Q: The target is a DUF2922 domain-containing protein from Selenomonadaceae: MKSTLKMVMKLDEKKTVTLSLASPKTGLTKAEVETCLNEIIAKQAILVNGAAPTGIKEVYVQNTEAQALA

The starting antibody Fv is: VH: EVQLVQSGAEVKKPGSSVKVSCKASGGSFSKAIISWVRQAPGQGLEWMGVIIVLFGYTNYAQKFQGRVTITADESTSTAYMELSSLRSEDTAVYYCARVDLPSAFFNALLYWGQGTLVTVSS VL: NFMLTQPHSVSESPGKTVTISCTRSSGSISSRDVQWYQQRPGSAPTTVIYDNNKRLSGVPDRFSGSIDSSSNSASLTISGLKTEDEADYYCQSFDLSSQSLVFGGGTKLTVL

A: All structures here, and all verdicts on whether binding rises, falls or holds, are computed rather than measured.

Q: Numbering each chain sequentially, with H: for heavy, L: for light and no prefix for the target, what do H:F55W and L:Q99G do?

A: H:Phe55 sits among Met7, Leu19, Leu37, Ile40 and Ile46, while L:Gln99 touches Ile46 and Leu47 and hydrogen-bonds to the Ala45 and Leu47 backbone. The model rates the variant less likely to bind. It finds no reliable pose, so crowding by tryptophan and lost hydrogen bonds are only possible causes.

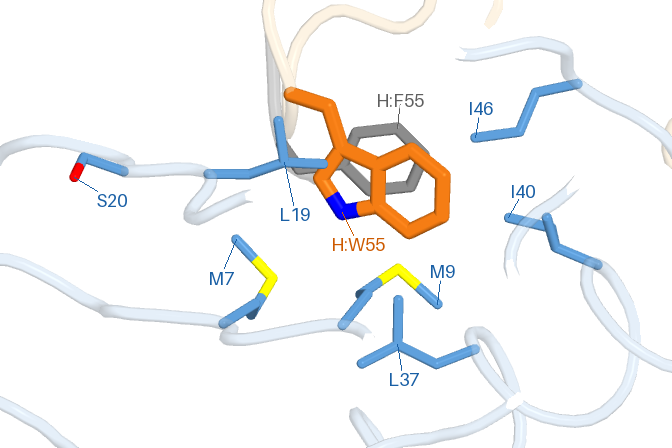
H:F55W near Met7, Leu19 and Ile40, with the old side chain gray, the new one orange and target residues blue. Throughout, dashed lines are the polar contacts of just the one model drawn; a bond that most other predictions lack is treated as absent in the text.

Q: What about H:G27W with H:F55L?

A: H:Gly27 in CDR-H1 has no stable contact, and H:Phe55 in CDR-H2 occupies that hydrophobic patch. This design is far more likely to bind, by the model, and becomes the parent. The pose shifts, putting H:Leu55 against Met7, Val33 and Cys36. H:Trp27 makes no lasting contact, so a better fit by leucine is the likelier cause, though neither mutation is isolated.

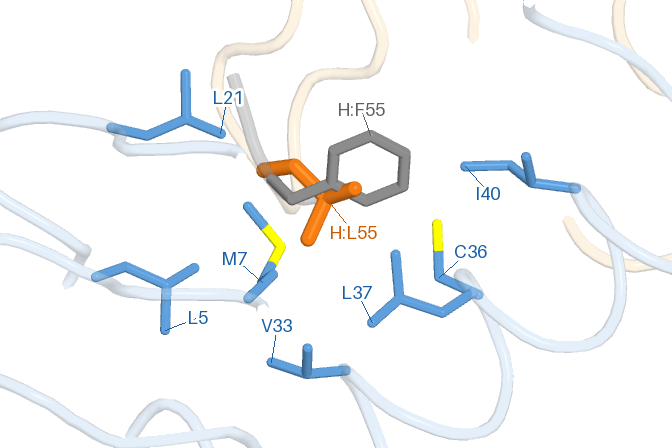
H:F55L near Met7, Val33 and Cys36, with the old binder overlaid on the new pose.

Q: How do H:Y57M and H:F106I fare?

A: H:Tyr57 rests on Ile46, and H:Phe106 in CDR-H3 on Ala45. Binding is predicted to be less likely, so the parent stays. H:Met57 meets Leu21 instead, H:Ile106 meets Ile40 and Lys43, and H:Leu55 loses Met7. Weaker coverage of the hydrophobic patch may be responsible.

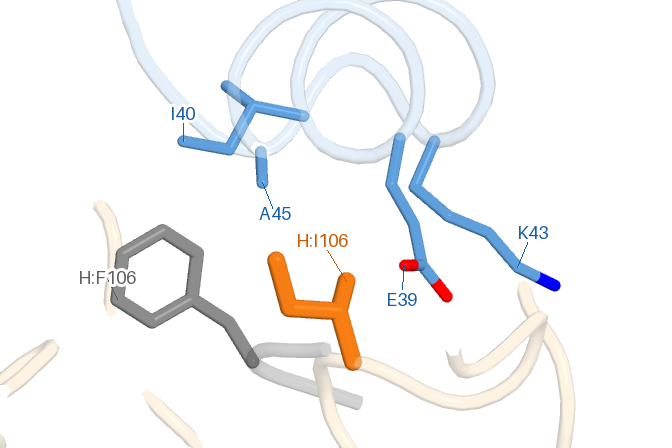
H:F106I near Ile40, Lys43 and Ala45, with the old binder overlaid on the new pose.

Q: And L:F94V with L:S97V, in CDR-L3?

A: L:Phe94 contacts Ala45, and L:Ser97 grazes Leu47. Predicted binding is about unchanged, and the parent is kept. L:Val94 leaves Ala45, L:Val97 still grazes Leu47, and the pose shifts. Gains elsewhere, including a salt bridge from H:Lys31 to Glu32, may offset the losses.

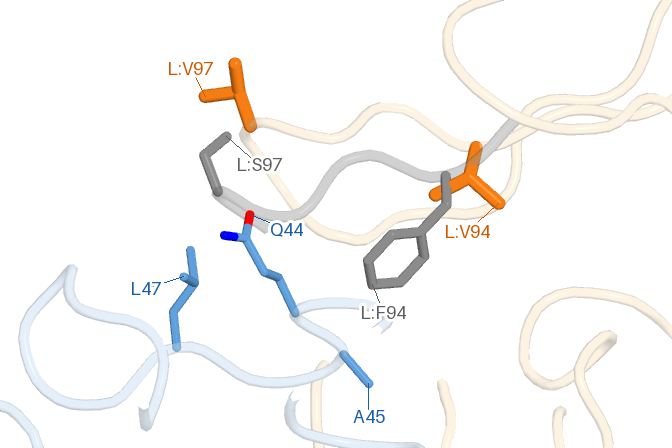
L:F94V and L:S97V beside Gln44, Ala45 and Leu47.

Q: What happens with H:P102G and L:L96K?

A: H:Pro102 brushes Glu39, while L:Leu96 lies against Gln44, Ile46 and Leu47. The model finds this pair far less likely to bind. H:Gly102 gains a backbone hydrogen bond to Glu39, and L:Lys96 bonds to Gln44 but leaves both hydrophobic neighbors. The new bonds probably cannot repay lost packing and a looser loop.

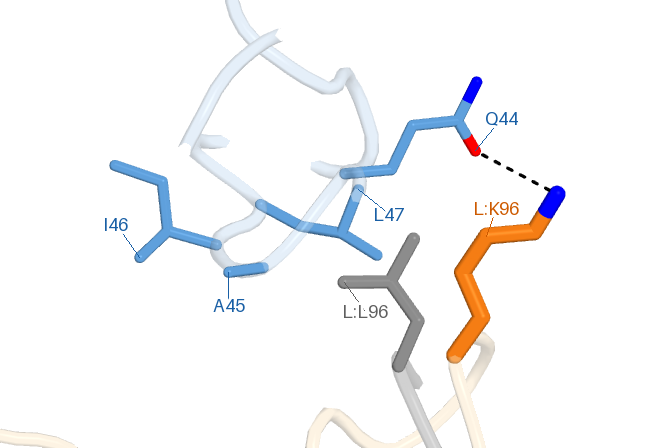
L:L96K beside Gln44, Ile46 and Leu47.

Q: What of H:S30D with H:L55R?

A: H:Ser30 just reaches Lys25, and H:Leu55 contacts Met7, Val33 and Cys36. Binding becomes far less likely in the prediction. No dependable pose emerges, but burying charged arginine in a nonpolar patch is a plausible cost.

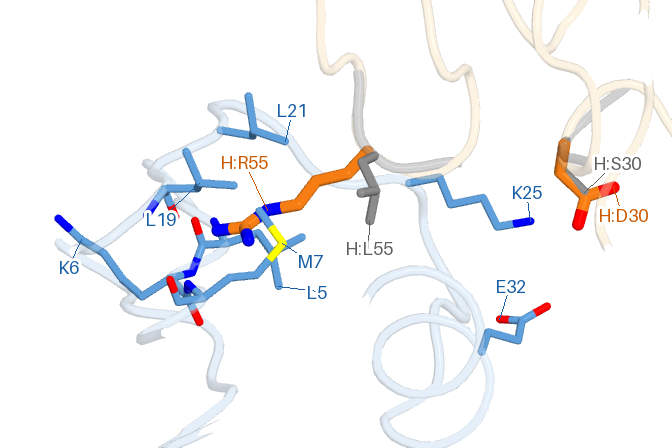
H:L55R and H:S30D near Met7, Leu21 and Lys25, with the variant overlaid on the parent's pose.

Q: How does the trial of H:Y57F and L:Q99W go?

A: Both original residues touch Ile46, and L:Gln99 also contacts Leu47 and hydrogen-bonds to its backbone. By the model, the variant is less likely to bind. H:Phe57 has no stable contact, and L:Trp99 has only a bond to the Ala45 backbone. Uncovering Ile46 and Leu47 seems to outweigh a new salt bridge from L:Asp51 to Lys43.

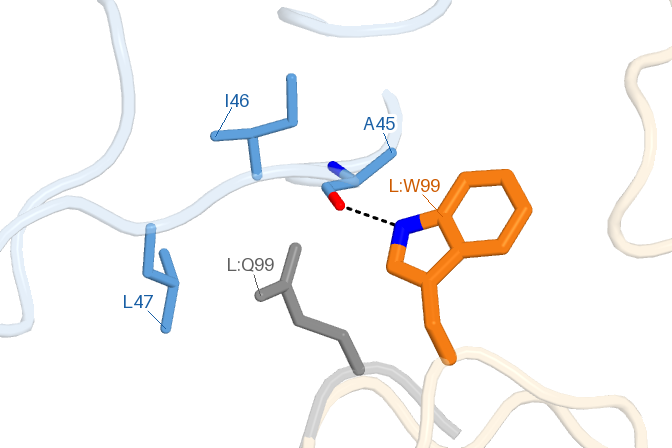
L:Q99W beside Ala45, Ile46 and Leu47.

Q: And H:F105G with L:R32S?

A: H:Phe105 skims Lys43, and L:Arg32 in CDR-L1 hydrogen-bonds to the Lys43 and Gln44 backbone. The model rates the variant about as likely to bind, so the parent stands. Neither replacement holds a contact, suggesting that both large side chains are dispensable here.

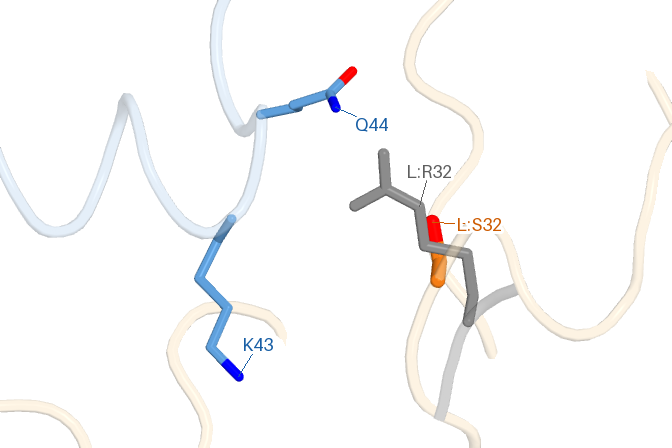
L:R32S beside Lys43 and Gln44.

Q: What do H:L54G and H:G56A do in CDR-H2?

A: H:Leu54 leans on Leu28 and Glu32, and H:Gly56 lightly touches Leu21. The result is predicted to be far less likely to bind. Without a trustworthy pose the cause is uncertain, but glycine removes packing surface and alanine might strain the turn.

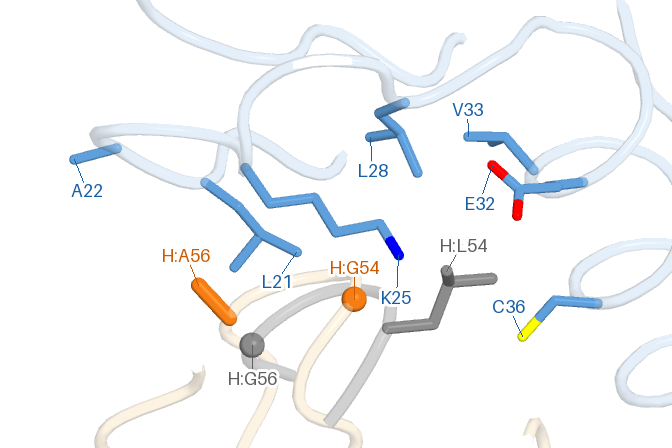
H:L54G and H:G56A near Leu21, Leu28 and Glu32, with the variant overlaid on the parent's pose.

Q: What about H:A104G and H:F105S in CDR-H3?

A: H:Ala104 has no regular partner, and H:Phe105 only skims Lys43. The model judges this design more likely to bind, making it the new parent. In a shifted pose, H:Gly104 forms backbone hydrogen bonds to Glu39 and Lys43, H:Ser105 forms one to Glu39, and H:Lys31 pairs with Glu32. Smaller residues may let the loop's backbone approach the target helix.

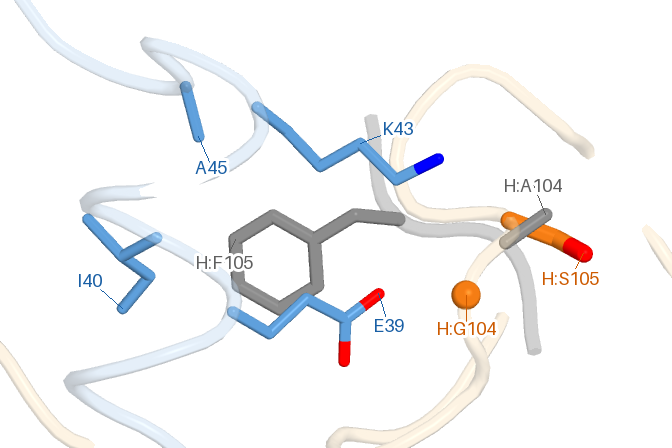
H:A104G and H:F105S beside Glu39 and Lys43.

Q: How do H:V53I and H:L101P compare with that parent?

A: H:Val53 grazes Leu21, while H:Leu101 lies along the helix at Cys36, Glu39 and Ile40. Binding is far less likely, by the model. H:Ile53 still grazes Leu21, but H:Pro101 merely brushes Glu39. Proline probably sacrifices helix packing and may distort the loop.

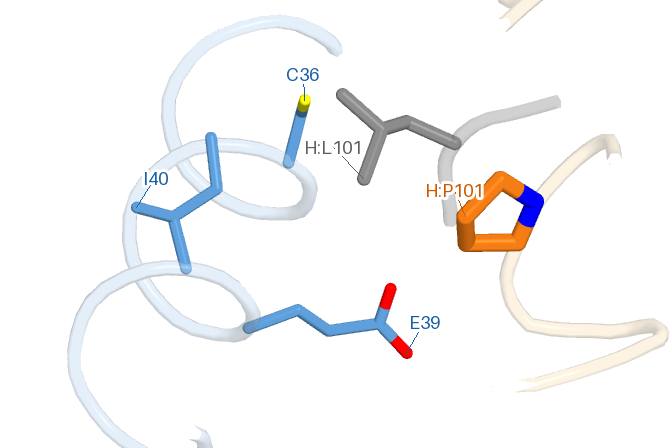
H:L101P beside Cys36, Glu39 and Ile40.

Q: And H:P102W with L:Q99L?

A: H:Pro102 sits on Thr35, and L:Gln99 now touches Leu47 and bonds to the Gln44 and Ala45 backbone. The prediction makes this variant far less likely to bind. H:Trp102 adds hydrogen bonds to Thr35 and Glu39, while L:Leu99 contacts Ile46 and Leu47 without glutamine's bonds. H:Lys31 loses Glu32 and H:Leu54 loses Met7, so local gains may come at the expense of the wider fit.

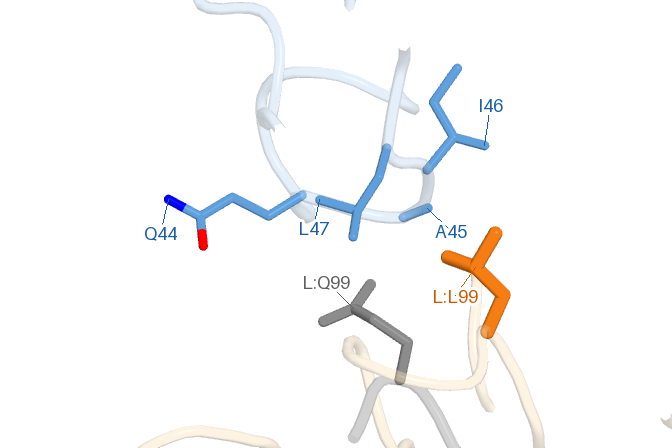
L:Q99L beside Gln44, Ala45, Ile46 and Leu47.

Q: What comes of H:W27G and H:F106I?

A: H:Trp27 has no lasting contact, and H:Phe106 touches Lys43 and Ala45. This design is more likely to bind, by the model, and is carried forward. The restored H:Gly27 also lacks contacts, while H:Ile106 keeps both partners and adds Glu39, perhaps fitting the helix better. The earlier setback with H:F106I may reflect H:Y57M or the different parent, but no trial isolates it.

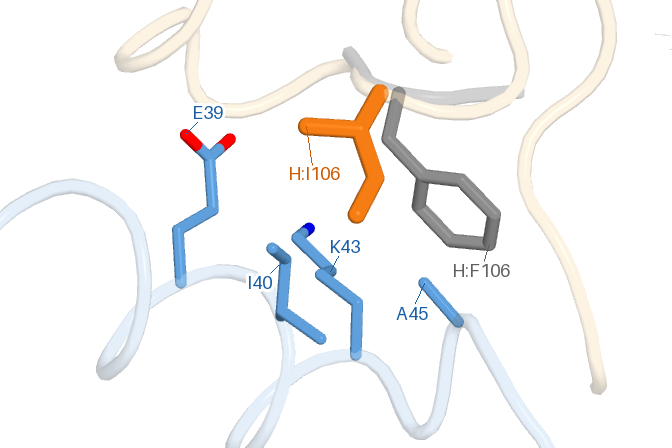
H:F106I beside Glu39, Lys43 and Ala45.

Q: What about H:I33L with L:R32D?

A: H:Ile33 has no consistent target contact, and L:Arg32 bonds to the Lys43 backbone. The model considers binding less likely. Neither new residue engages the target, and H:Ile106 loses Ala45. Since L:Ser32 is tolerated in an earlier parent, the added negative charge or altered internal packing around H:Leu33 is a likelier cause than the missing bond.

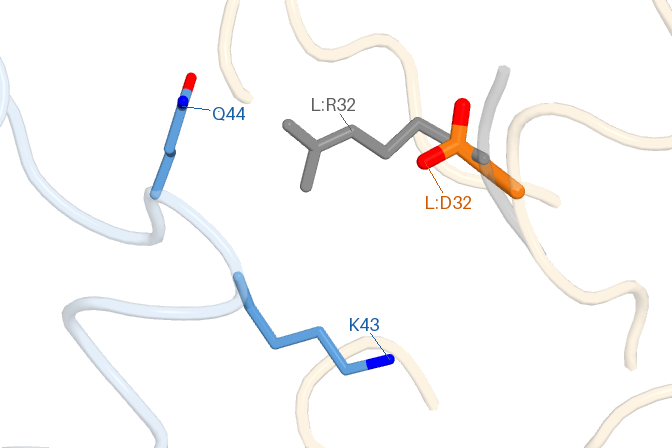
L:R32D beside Lys43 and Gln44.

Q: How do H:L101W and L:R32Y turn out?

A: H:Leu101 covers Cys36, Glu39 and Ile40, and L:Arg32 has its bond to Lys43. The pair is computed to be far less likely to bind. H:Trp101 moves to Glu32, Thr35 and Cys36, L:Tyr32 bonds to the Gln44 backbone, and H:Lys31 loses its salt bridge. The bulky indole may displace that lysine.

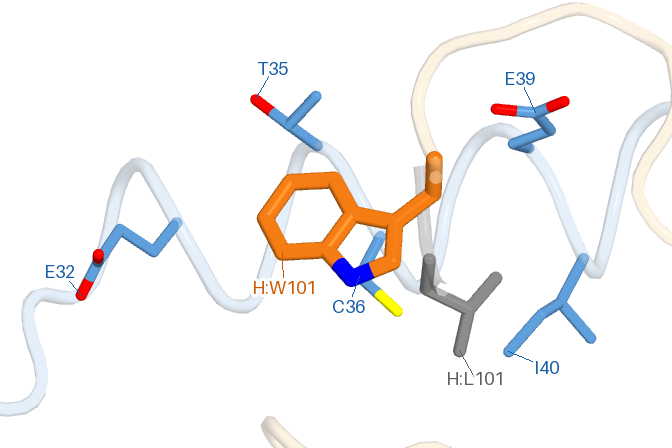
H:L101W beside Glu32, Thr35 and Cys36.

Q: And H:L54F with L:L96F?

A: H:Leu54 touches Met7 and Cys36, and L:Leu96 touches Gln44. By the model, binding is far less likely. Both rings keep those partners, with H:Phe54 adding Leu37 and Ile40 and L:Phe96 adding Leu47, while framework H:Glu74 loses Leu21. The contacts do not explain so large a drop.

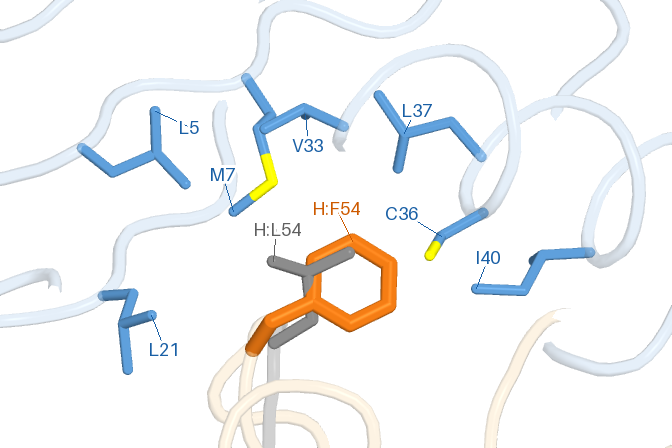
H:L54F among Met7, Cys36, Leu37 and Ile40.

Q: Which design ranks highest overall?

A: The one carrying H:F55L, H:A104G, H:F105S and H:F106I, predicted to be far more likely to bind than the start: VH: EVQLVQSGAEVKKPGSSVKVSCKASGGSFSKAIISWVRQAPGQGLEWMGVIIVLLGYTNYAQKFQGRVTITADESTSTAYMELSSLRSEDTAVYYCARVDLPSGSINALLYWGQGTLVTVSS VL: NFMLTQPHSVSESPGKTVTISCTRSSGSISSRDVQWYQQRPGSAPTTVIYDNNKRLSGVPDRFSGSIDSSSNSASLTISGLKTEDEADYYCQSFDLSSQSLVFGGGTKLTVL

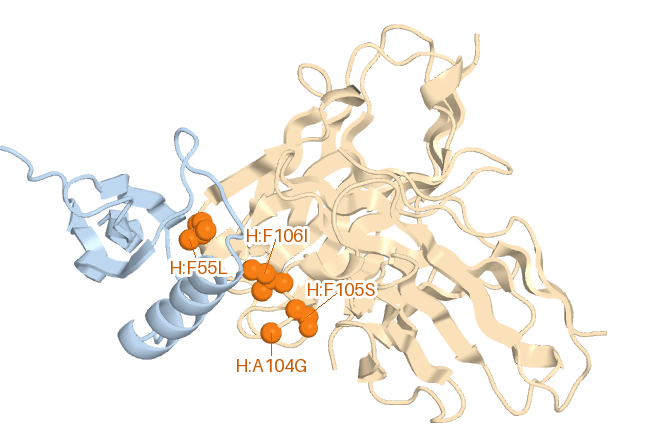
The final complex, with the target pale blue, the binder pale orange and side chains that differ from the start as orange spheres.

Q: What does this target want from a binder?

A: The predictions favor medium-sized aliphatic side chains at the center: H:Leu54 and H:Leu55 around Met7, and H:Leu101 and H:Ile106 along the helix from Cys36 to Lys43. They also favor H:Pro102 on Thr35, and small residues at H:104 and H:105, where the loop makes backbone hydrogen bonds to Glu39 and Lys43.

Around that core, H:Tyr57, L:Leu96 and L:Gln99 cover the target loop from Gln44 to Leu47, while H:Lys31 pairs with Glu32 and L:Asp33 with Lys43.

Because the mutations come in pairs, individual blame is inferred. Still, the predictions disfavor charge at H:55 or L:96, aromatic bulk at H:54, H:55 or H:101, and replacing the central leucines with glycine or proline.